Nanobody edits against Vibrio phosphoribosylglycinamide formyltransferase

Target, phosphoribosylglycinamide formyltransferase from Vibrio: MNNIAFLFSGSGSLLESVSELCSDLINNCHLKLVISNNRDVDLDKLHIPKGTEFHIIDHANYQNRLEHESAIEELLMDNDIHLIVLGGYRRIFSQNFVKKFGCITINTHPSILPSFPGDKAQQSAIDYGVRCSGATVHFINNEVDQGPIIAQSIIEVKMGTQESELRKKITNTEKYLIPQAIRLITSGKISFDGTNIVYHSEINESLLYIGK

Starting nanobody, numbered sequentially: QVQLVESGGGLVQAGGSLRLSCAVSGRTFSRLTMGWFRQAPGKEREFVAGINGGGSLTYVADSAKGRFTISRDNAKNSVYLQMDSLKPEDTALYYCAATEAPVRDEVALAKYVDYWGQGTQVTVSS

Here is the predicted structure of the unmutated complex.
Amino acid sequence: MNNIAFLFSGSGSLLESVSELCSDLINNCHLKLVISNNRDVDLDKLHIPKGTEFHIIDHANYQNRLEHESAIEELLMDNDIHLIVLGGYRRIFSQNFVKKFGCITINTHPSILPSFPGDKAQQSAIDYGVRCSGATVHFINNEVDQGPIIAQSIIEVKMGTQESELRKKITNTEKYLIPQAIRLITSGKISFDGTNIVYHSEINESLLYIGK
Amino acid sequence: QVQLVESGGGLVQAGGSLRLSCAVSGRTFSRLTMGWFRQAPGKEREFVAGINGGGSLTYVADSAKGRFTISRDNAKNSVYLQMDSLKPEDTALYYCAATEAPVRDEVALAKYVDYWGQGTQVTVSS
Repeated sequence: MNNIAFLFSGSGSLLESVSELCSDLINNCHLKLVISNNRDVDLDKLHIPKGTEFHIIDHANYQNRLEHESAIEELLMDNDIHLIVLGGYRRIFSQNFVKKFGCITINTHPSILPSFPGDKAQQSAIDYGVRCSGATVHFINNEVDQGPIIAQSIIEVKMGTQESELRKKITNTEKYLIPQAIRLITSGKISFDGTNIVYHSEINESLLYIGK
Repeated sequence: QVQLVESGGGLVQAGGSLRLSCAVSGRTFSRLTMGWFRQAPGKEREFVAGINGGGSLTYVADSAKGRFTISRDNAKNSVYLQMDSLKPEDTALYYCAATEAPVRDEVALAKYVDYWGQGTQVTVSS
């Protein structure tokens, strides 16, 4: 049984896709812990499953990044977490955190990496005039948005598409992509050794999602 | 400082069973990922089994699946390896290992070991 932590900074729009995945016992995962650094999150719109711990750990309440990360680490260890899912989590972890937890941490980024890394990826794609965009789910390493890629999505970007429209379309593909990545890990088909994805069996699932 | 002390090794006939123990002192045991490795004469050390801090995630080498079971008792600060259906090729020096990293598989565990025990000898006669 795989205990999952979900971390987010925004509205938590991807939480339900993870909790829905874990509600089916065949997927061999439990959503044990949800952490946000957003003290203004709308709790009425969040659907925290029964038995899931929810914590707001605002980085502004800590003297430095190490103390903030220590509070997160305590929750991860106390809840016996086997997989960390960064679902729109915008804080960059320290090298020490990545050395310890990077082997069990995946992130989603709202571009087709390596294009448009970093903040404001959707607006940058719009400003550049791309005809396609998407999302990337990857393990983290010490480089922003550069860990090994697990799966990607692709959507068409028509002329005149606004950032808010693109953001919604990308988020809709992430709702498929993140559960797929989790299933690959929790089924034991892939893992991460801190440097490389380790393939334990043949991957028959598609690692590319073409959205609408 | 973490110290690991193995016990329970010995001589056993093929088809027999043996239970290894590893007592852990020093740091918070319940936060350590624990494992067993072994080294036969003339061979490199190889992974046998691993277990996470909470005890709910275990992984076992293919050569030991169905025969060996790893477990832990956090109240006793101990990790165990139950070895059943022993074969002469299981003859080796068995090491307890620990890491503070919450790794999920043998490849990651081998890279992340922070602490090693001294080992306990298992000899399986034909």

All structures and binding outcomes here are computed, not measured.

Step 1. The starting design, the first template, takes aspartate in place of Asn52, which hydrogen-bonds to target Asp80 and His82 from CDR2, and valine in place of Ala108, which grazes target Phe192 and Asp193 from CDR3. The binder ends up with far worse predicted binding. No reliable pose emerges, possibly because Asp80 repels the new carboxylate.

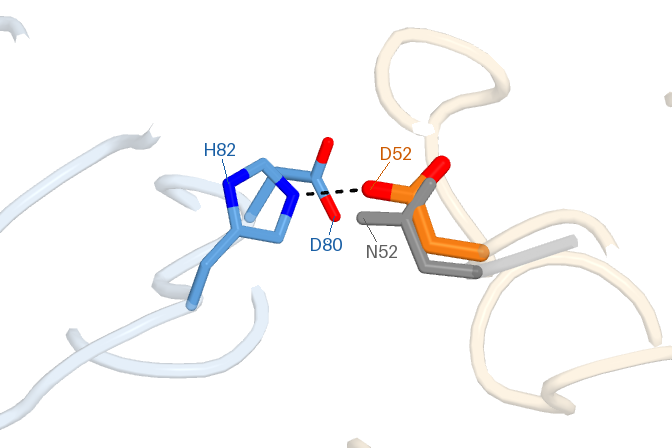
Aspartate (orange) replaces binder Asn52 (gray) beside target Asp80 and His82 (blue). In every panel, a dashed line is a polar contact in that particular model; the text follows the consensus of the predictions, so the two can differ.

Step 2. Methionine goes in place of CDR1's Arg31, which forms salt bridges with target Glu74 and Asp78, and isoleucine in place of CDR3's Val107, which rests on target Val198. The pair severely impairs predicted binding and leaves the pose uncertain. Losing the salt bridges is a plausible cause.

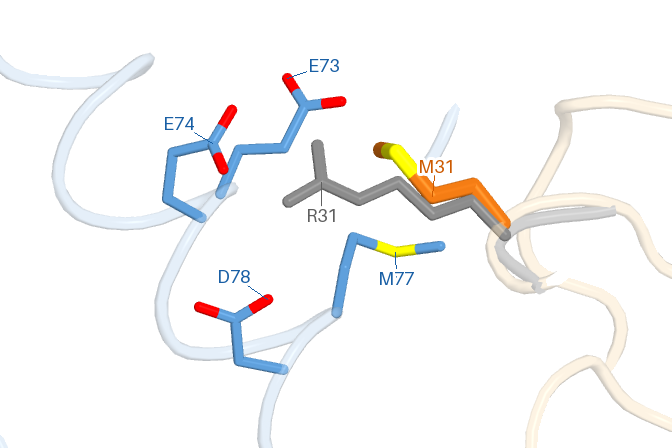
Methionine replaces binder Arg31, overlaid on the template's pose near target Glu73, Glu74, Met77 and Asp78.

Step 3. The binder takes threonine in place of Ser56, isoleucine in place of Pro102 and glutamate in place of Asp105. On the target, the serine hydrogen-bonds to Asp80 and His82, the proline lies against Lys100, Phe101 and Ile104, and the aspartate hydrogen-bonds to Ser191 and His200. Predicted affinity falls steeply, with no dependable pose. Added bulk may crowd any of these sites.

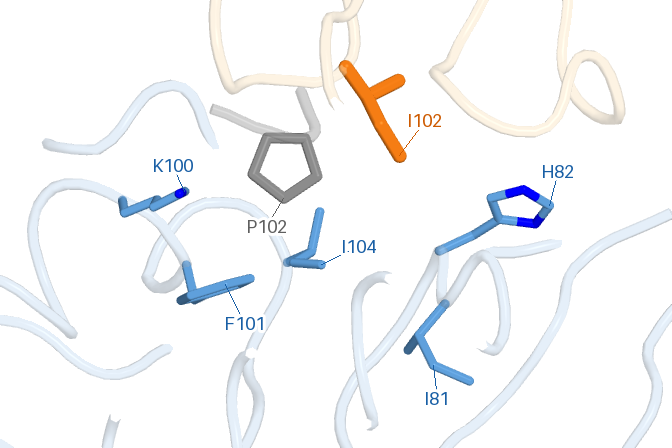
Isoleucine replaces binder Pro102, overlaid on the template's pose near target Ile81, His82, Lys100, Phe101 and Ile104.

Step 4. Aspartate goes in place of both Gly54, whose backbone hydrogen-bonds to target Asp80, and Ala108, beside target Asp193. The variant's modelled grip is far looser and its placement unclear. Both new charges would sit near target carboxylates, suggesting repulsion.

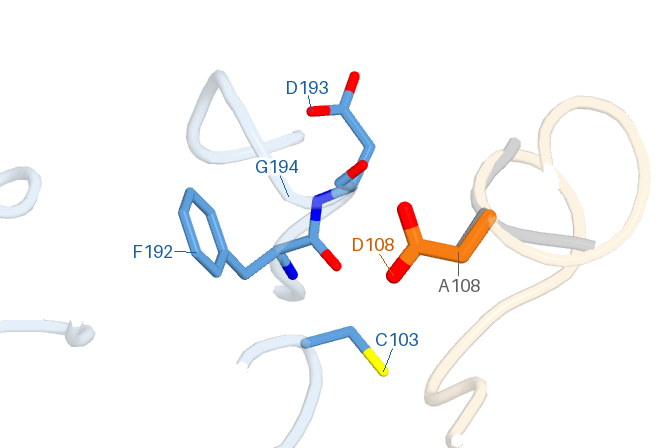
Aspartate replaces binder Ala108, overlaid on the template's pose near target Cys103, Phe192, Asp193 and Gly194.

Step 5. Arginine goes in place of Gly54 and tyrosine in place of Gly55, both beside target Asp80, with lysine in place of Val107, which contacts target Val198. Computed affinity drops sharply, and no pose is trustworthy. The turn may need glycine's flexibility, and lysine may suit the nonpolar contact poorly.

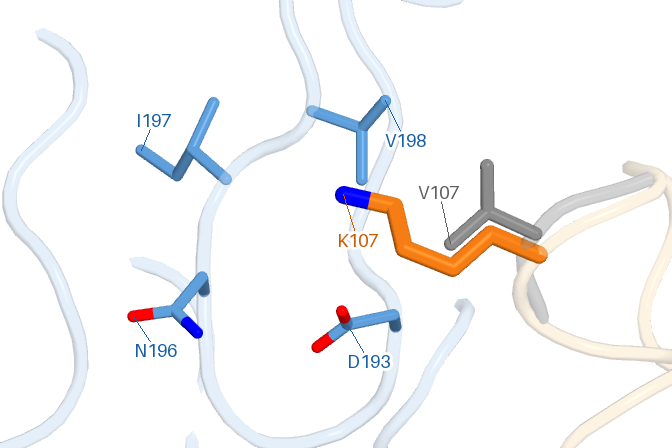
Lysine replaces binder Val107, overlaid on the template's pose near target Asp193, Asn196, Ile197 and Val198.

Step 6. This binder carries lysine in place of Asn52, the partner of target Asp80 and His82, and arginine in place of Ala108, near target Asp193. It greatly underperforms the template in predicted binding and has no settled pose. Despite complementary charges, the long side chains may not fit.

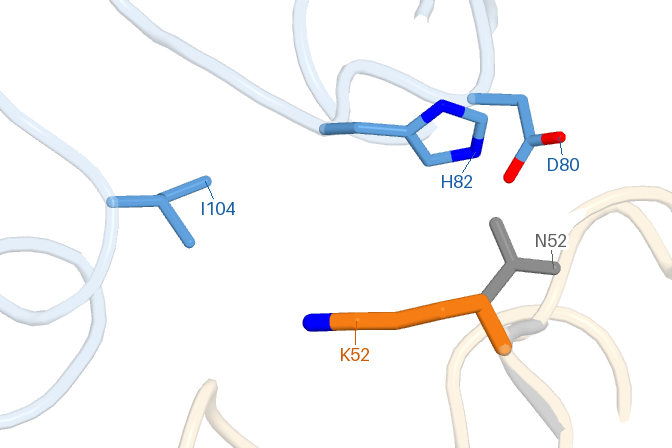
Lysine replaces binder Asn52, overlaid on the template's pose near target Asp80, His82 and Ile104.

Step 7. Tyrosine goes in place of Lys111, which forms a salt bridge with target Asp193, and tryptophan in place of Tyr112, which leans on the same residue. The binder is expected to bind far worse and cannot be placed reliably. The lost charge pair or the added bulk in CDR3 could be responsible.

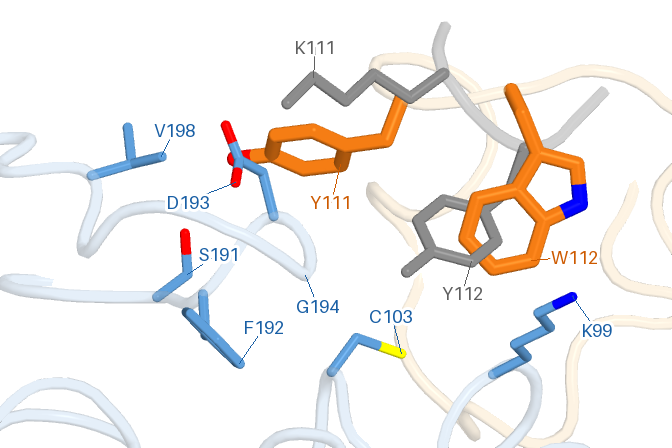
Tyrosine and tryptophan replace binder Lys111 and Tyr112, overlaid on the template's pose near target Lys99, Cys103 and Asp193.

Step 8. Threonine goes in place of Asn52 and glycine in place of Ser56; both old residues hydrogen-bond to target Asp80 and His82. The pair improves predicted binding, and this variant becomes the template. Thr52 keeps a bond to Asp80 and rests against His82, while Gly56 bonds to Asp80 through its backbone. The loop may sit more comfortably, though neither edit can be credited alone.

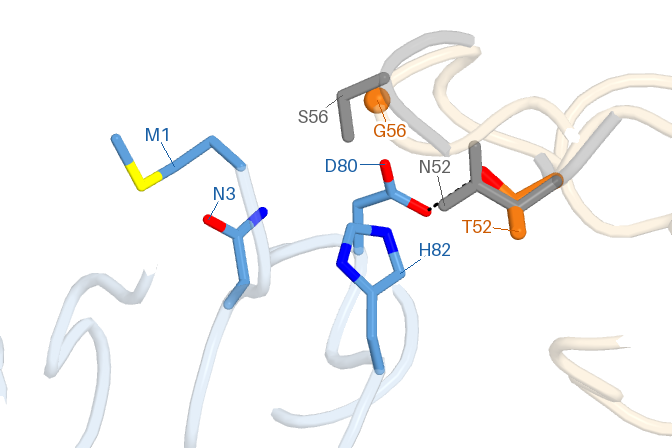
Threonine and glycine replace binder Asn52 and Ser56 near target Met1, Asn3, Asp80 and His82.

Step 9. The binder takes serine in place of Thr52, which contacts target Asp80 and His82, and isoleucine in place of Asp105, which hydrogen-bonds to target Ser191 and His200. Modelled affinity falls far below the template's, with no credible pose. Losing either threonine's methyl group or aspartate's polarity could explain it.

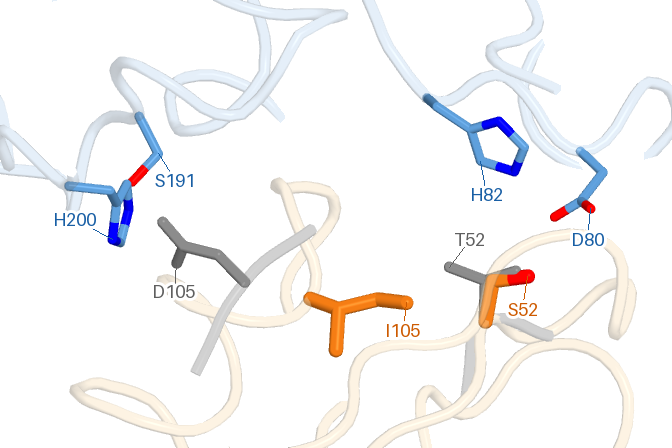
Serine and isoleucine replace binder Thr52 and Asp105, overlaid on the template's pose near target Asp80, His82, Ser191 and His200.

Step 10. Lysine goes in place of Gly54, aspartate in place of Leu57 and tryptophan in place of Lys111. On the target, the glycine bonds to Asp80, the leucine touches His82, and the old lysine engages Asp193 and Thr195. The predicted grip is much looser and the pose unresolved. The edits probably disturb both the CDR2 and CDR3 contacts.

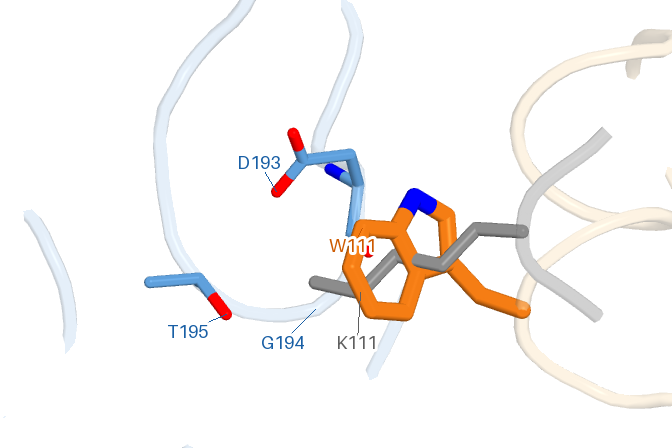
Tryptophan replaces binder Lys111 near target Asp193, Gly194 and Thr195.

Step 11. Asparagine goes in place of Asp105, bonded to target Ser191 and His200, and arginine in place of Lys111, bonded to target Asp193 and Thr195. Computed affinity falls sharply. Arg111 keeps lysine's contacts, while Asn105 keeps Ser191, loses His200 and bonds to the backbone of target Phe192. Binder Arg104 leaves target Ile185, and binder Val107 and Ala108 settle against Asp193. These shifts do not explain so large a drop.

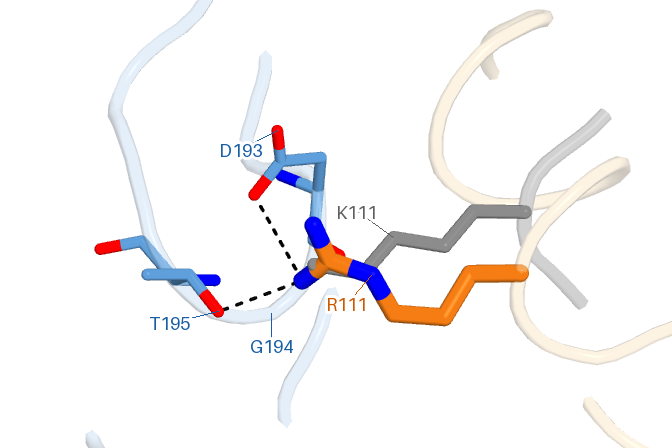
Arginine replaces binder Lys111 near target Asp193, Gly194 and Thr195.

Step 12. This binder carries serine in place of Gly56, whose backbone bonds to target Asp80, and asparagine in place of Asp105, the partner of target Ser191 and His200. It outperforms the template in predicted binding and replaces it. Ser56 keeps the backbone bond and adds hydrogen bonds to target Asn3, Asp80 and His82, and binder Gly55 also bonds to Asp80. Asn105 merely rests on Ser191. The richer CDR2 network may account for the gain. Since Asn105 is tolerated here, step 11's loss may stem from Arg111 or that pairing.

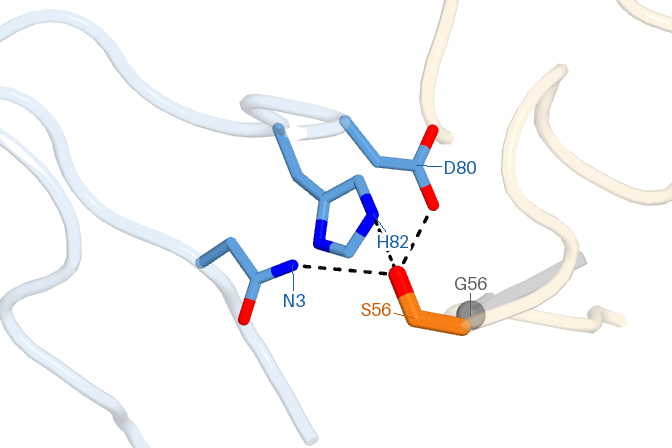
Serine replaces binder Gly56 near target Asn3, Asp80 and His82.

Step 13. Serine goes in place of Arg31, which pairs with target Glu74 and Asp78, and valine in place of Asn105, which touches target Ser191. Predicted binding ends up far worse, with no reliable pose. As in step 2, the missing salt bridges are a likely cause, though valine may contribute.

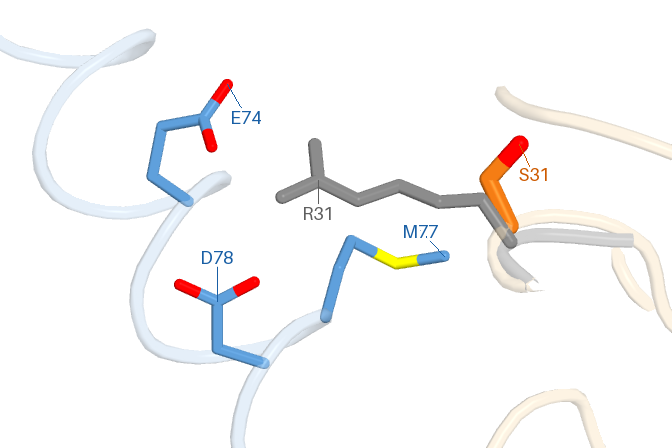
Serine replaces binder Arg31, overlaid on the template's pose near target Glu74, Met77 and Asp78.

Step 14. Serine goes in place of Leu57, which lies against target His82, and histidine in place of Asn105, next to target Ser191. The pair greatly impairs modelled binding, leaving the placement uncertain. Serine may give up useful nonpolar contact, or histidine may be too bulky.

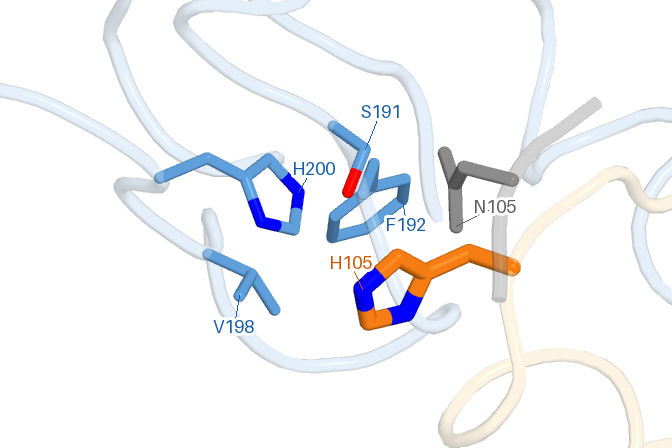
Histidine replaces binder Asn105, overlaid on the template's pose near target Ser191, Phe192, Val198 and His200.

Step 15. The binder takes valine in place of Pro102, isoleucine in place of Arg104 and arginine in place of Tyr112. On the target, the proline contacts Met77, Lys100, Phe101 and Ile104; the old arginine bonds to Asn2 and the His82 backbone and touches Ile104 and Ile185; the tyrosine now only brushes Lys99, Cys103, Asp193 and Gly194. Predicted affinity rises, and all three edits are kept. Val102 retains the nonpolar contacts and forms a backbone-to-backbone hydrogen bond with target Lys100. The new isoleucine lies against target His82 and Ile104, and Arg112 bonds to the backbone of target Lys99. Nonpolar fit and the new bonds may together outweigh the lost polar contacts.

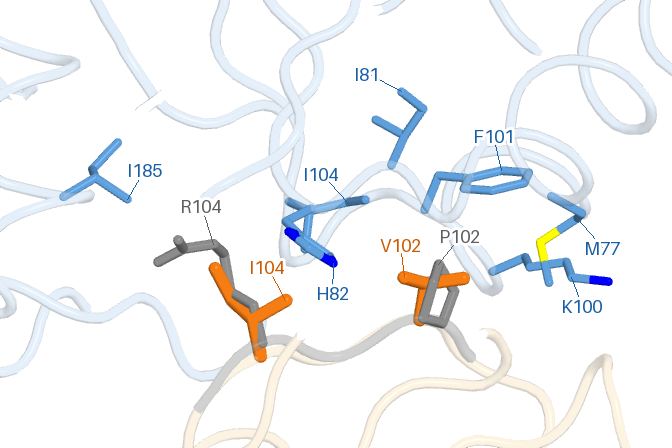
Valine and isoleucine replace binder Pro102 and Arg104 near target Met77, His82, Lys100, Phe101 and Ile104.

The best design is that of step 15, predicted to bind far better than the start. It differs by Thr52, Val102, Ile104, Asn105 and Arg112, and its interface is modelled with confidence.

Final sequence: QVQLVESGGGLVQAGGSLRLSCAVSGRTFSRLTMGWFRQAPGKEREFVAGITGGGSLTYVADSAKGRFTISRDNAKNSVYLQMDSLKPEDTALYYCAATEAVVINEVALAKRVDYWGQGTQVTVSS

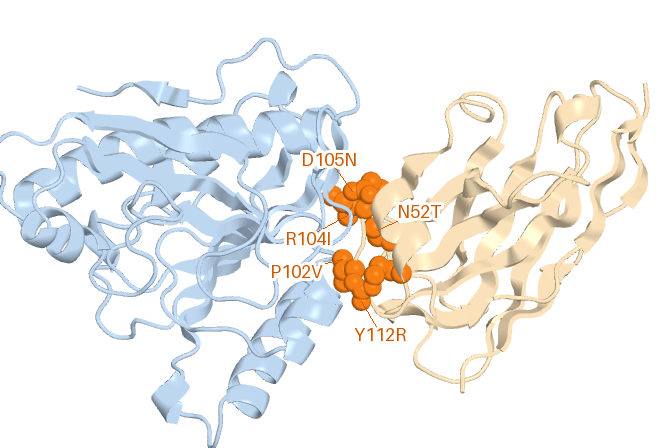
The final complex shows the target in pale blue and the binder in pale orange, with side chains that differ from the start as orange spheres.

Because edits always come in groups, preferences at single positions are inferences. The predictions favor a compact, uncharged CDR2 around target Asp80 and His82, with Thr52, Gly54, Gly55 and Ser56 supplying hydrogen bonds and Leu57 nonpolar contact. They also favor two positive anchors: Arg31 against target Glu74 and Asp78, and Lys111 against target Asp193.

In CDR3, they favor aliphatic side chains at 102 to 104 against target Met77, Phe101, Cys103 and Ile104, and small nonpolar ones at 107 and 108 near target Asp193 and Val198. Position 105 suits asparagine or aspartate beside target Ser191, and arginine at 112 can reach target Lys99. The predictions argue against replacing either anchor, putting charge or bulk into CDR2 or position 108, and making position 105 larger or nonpolar.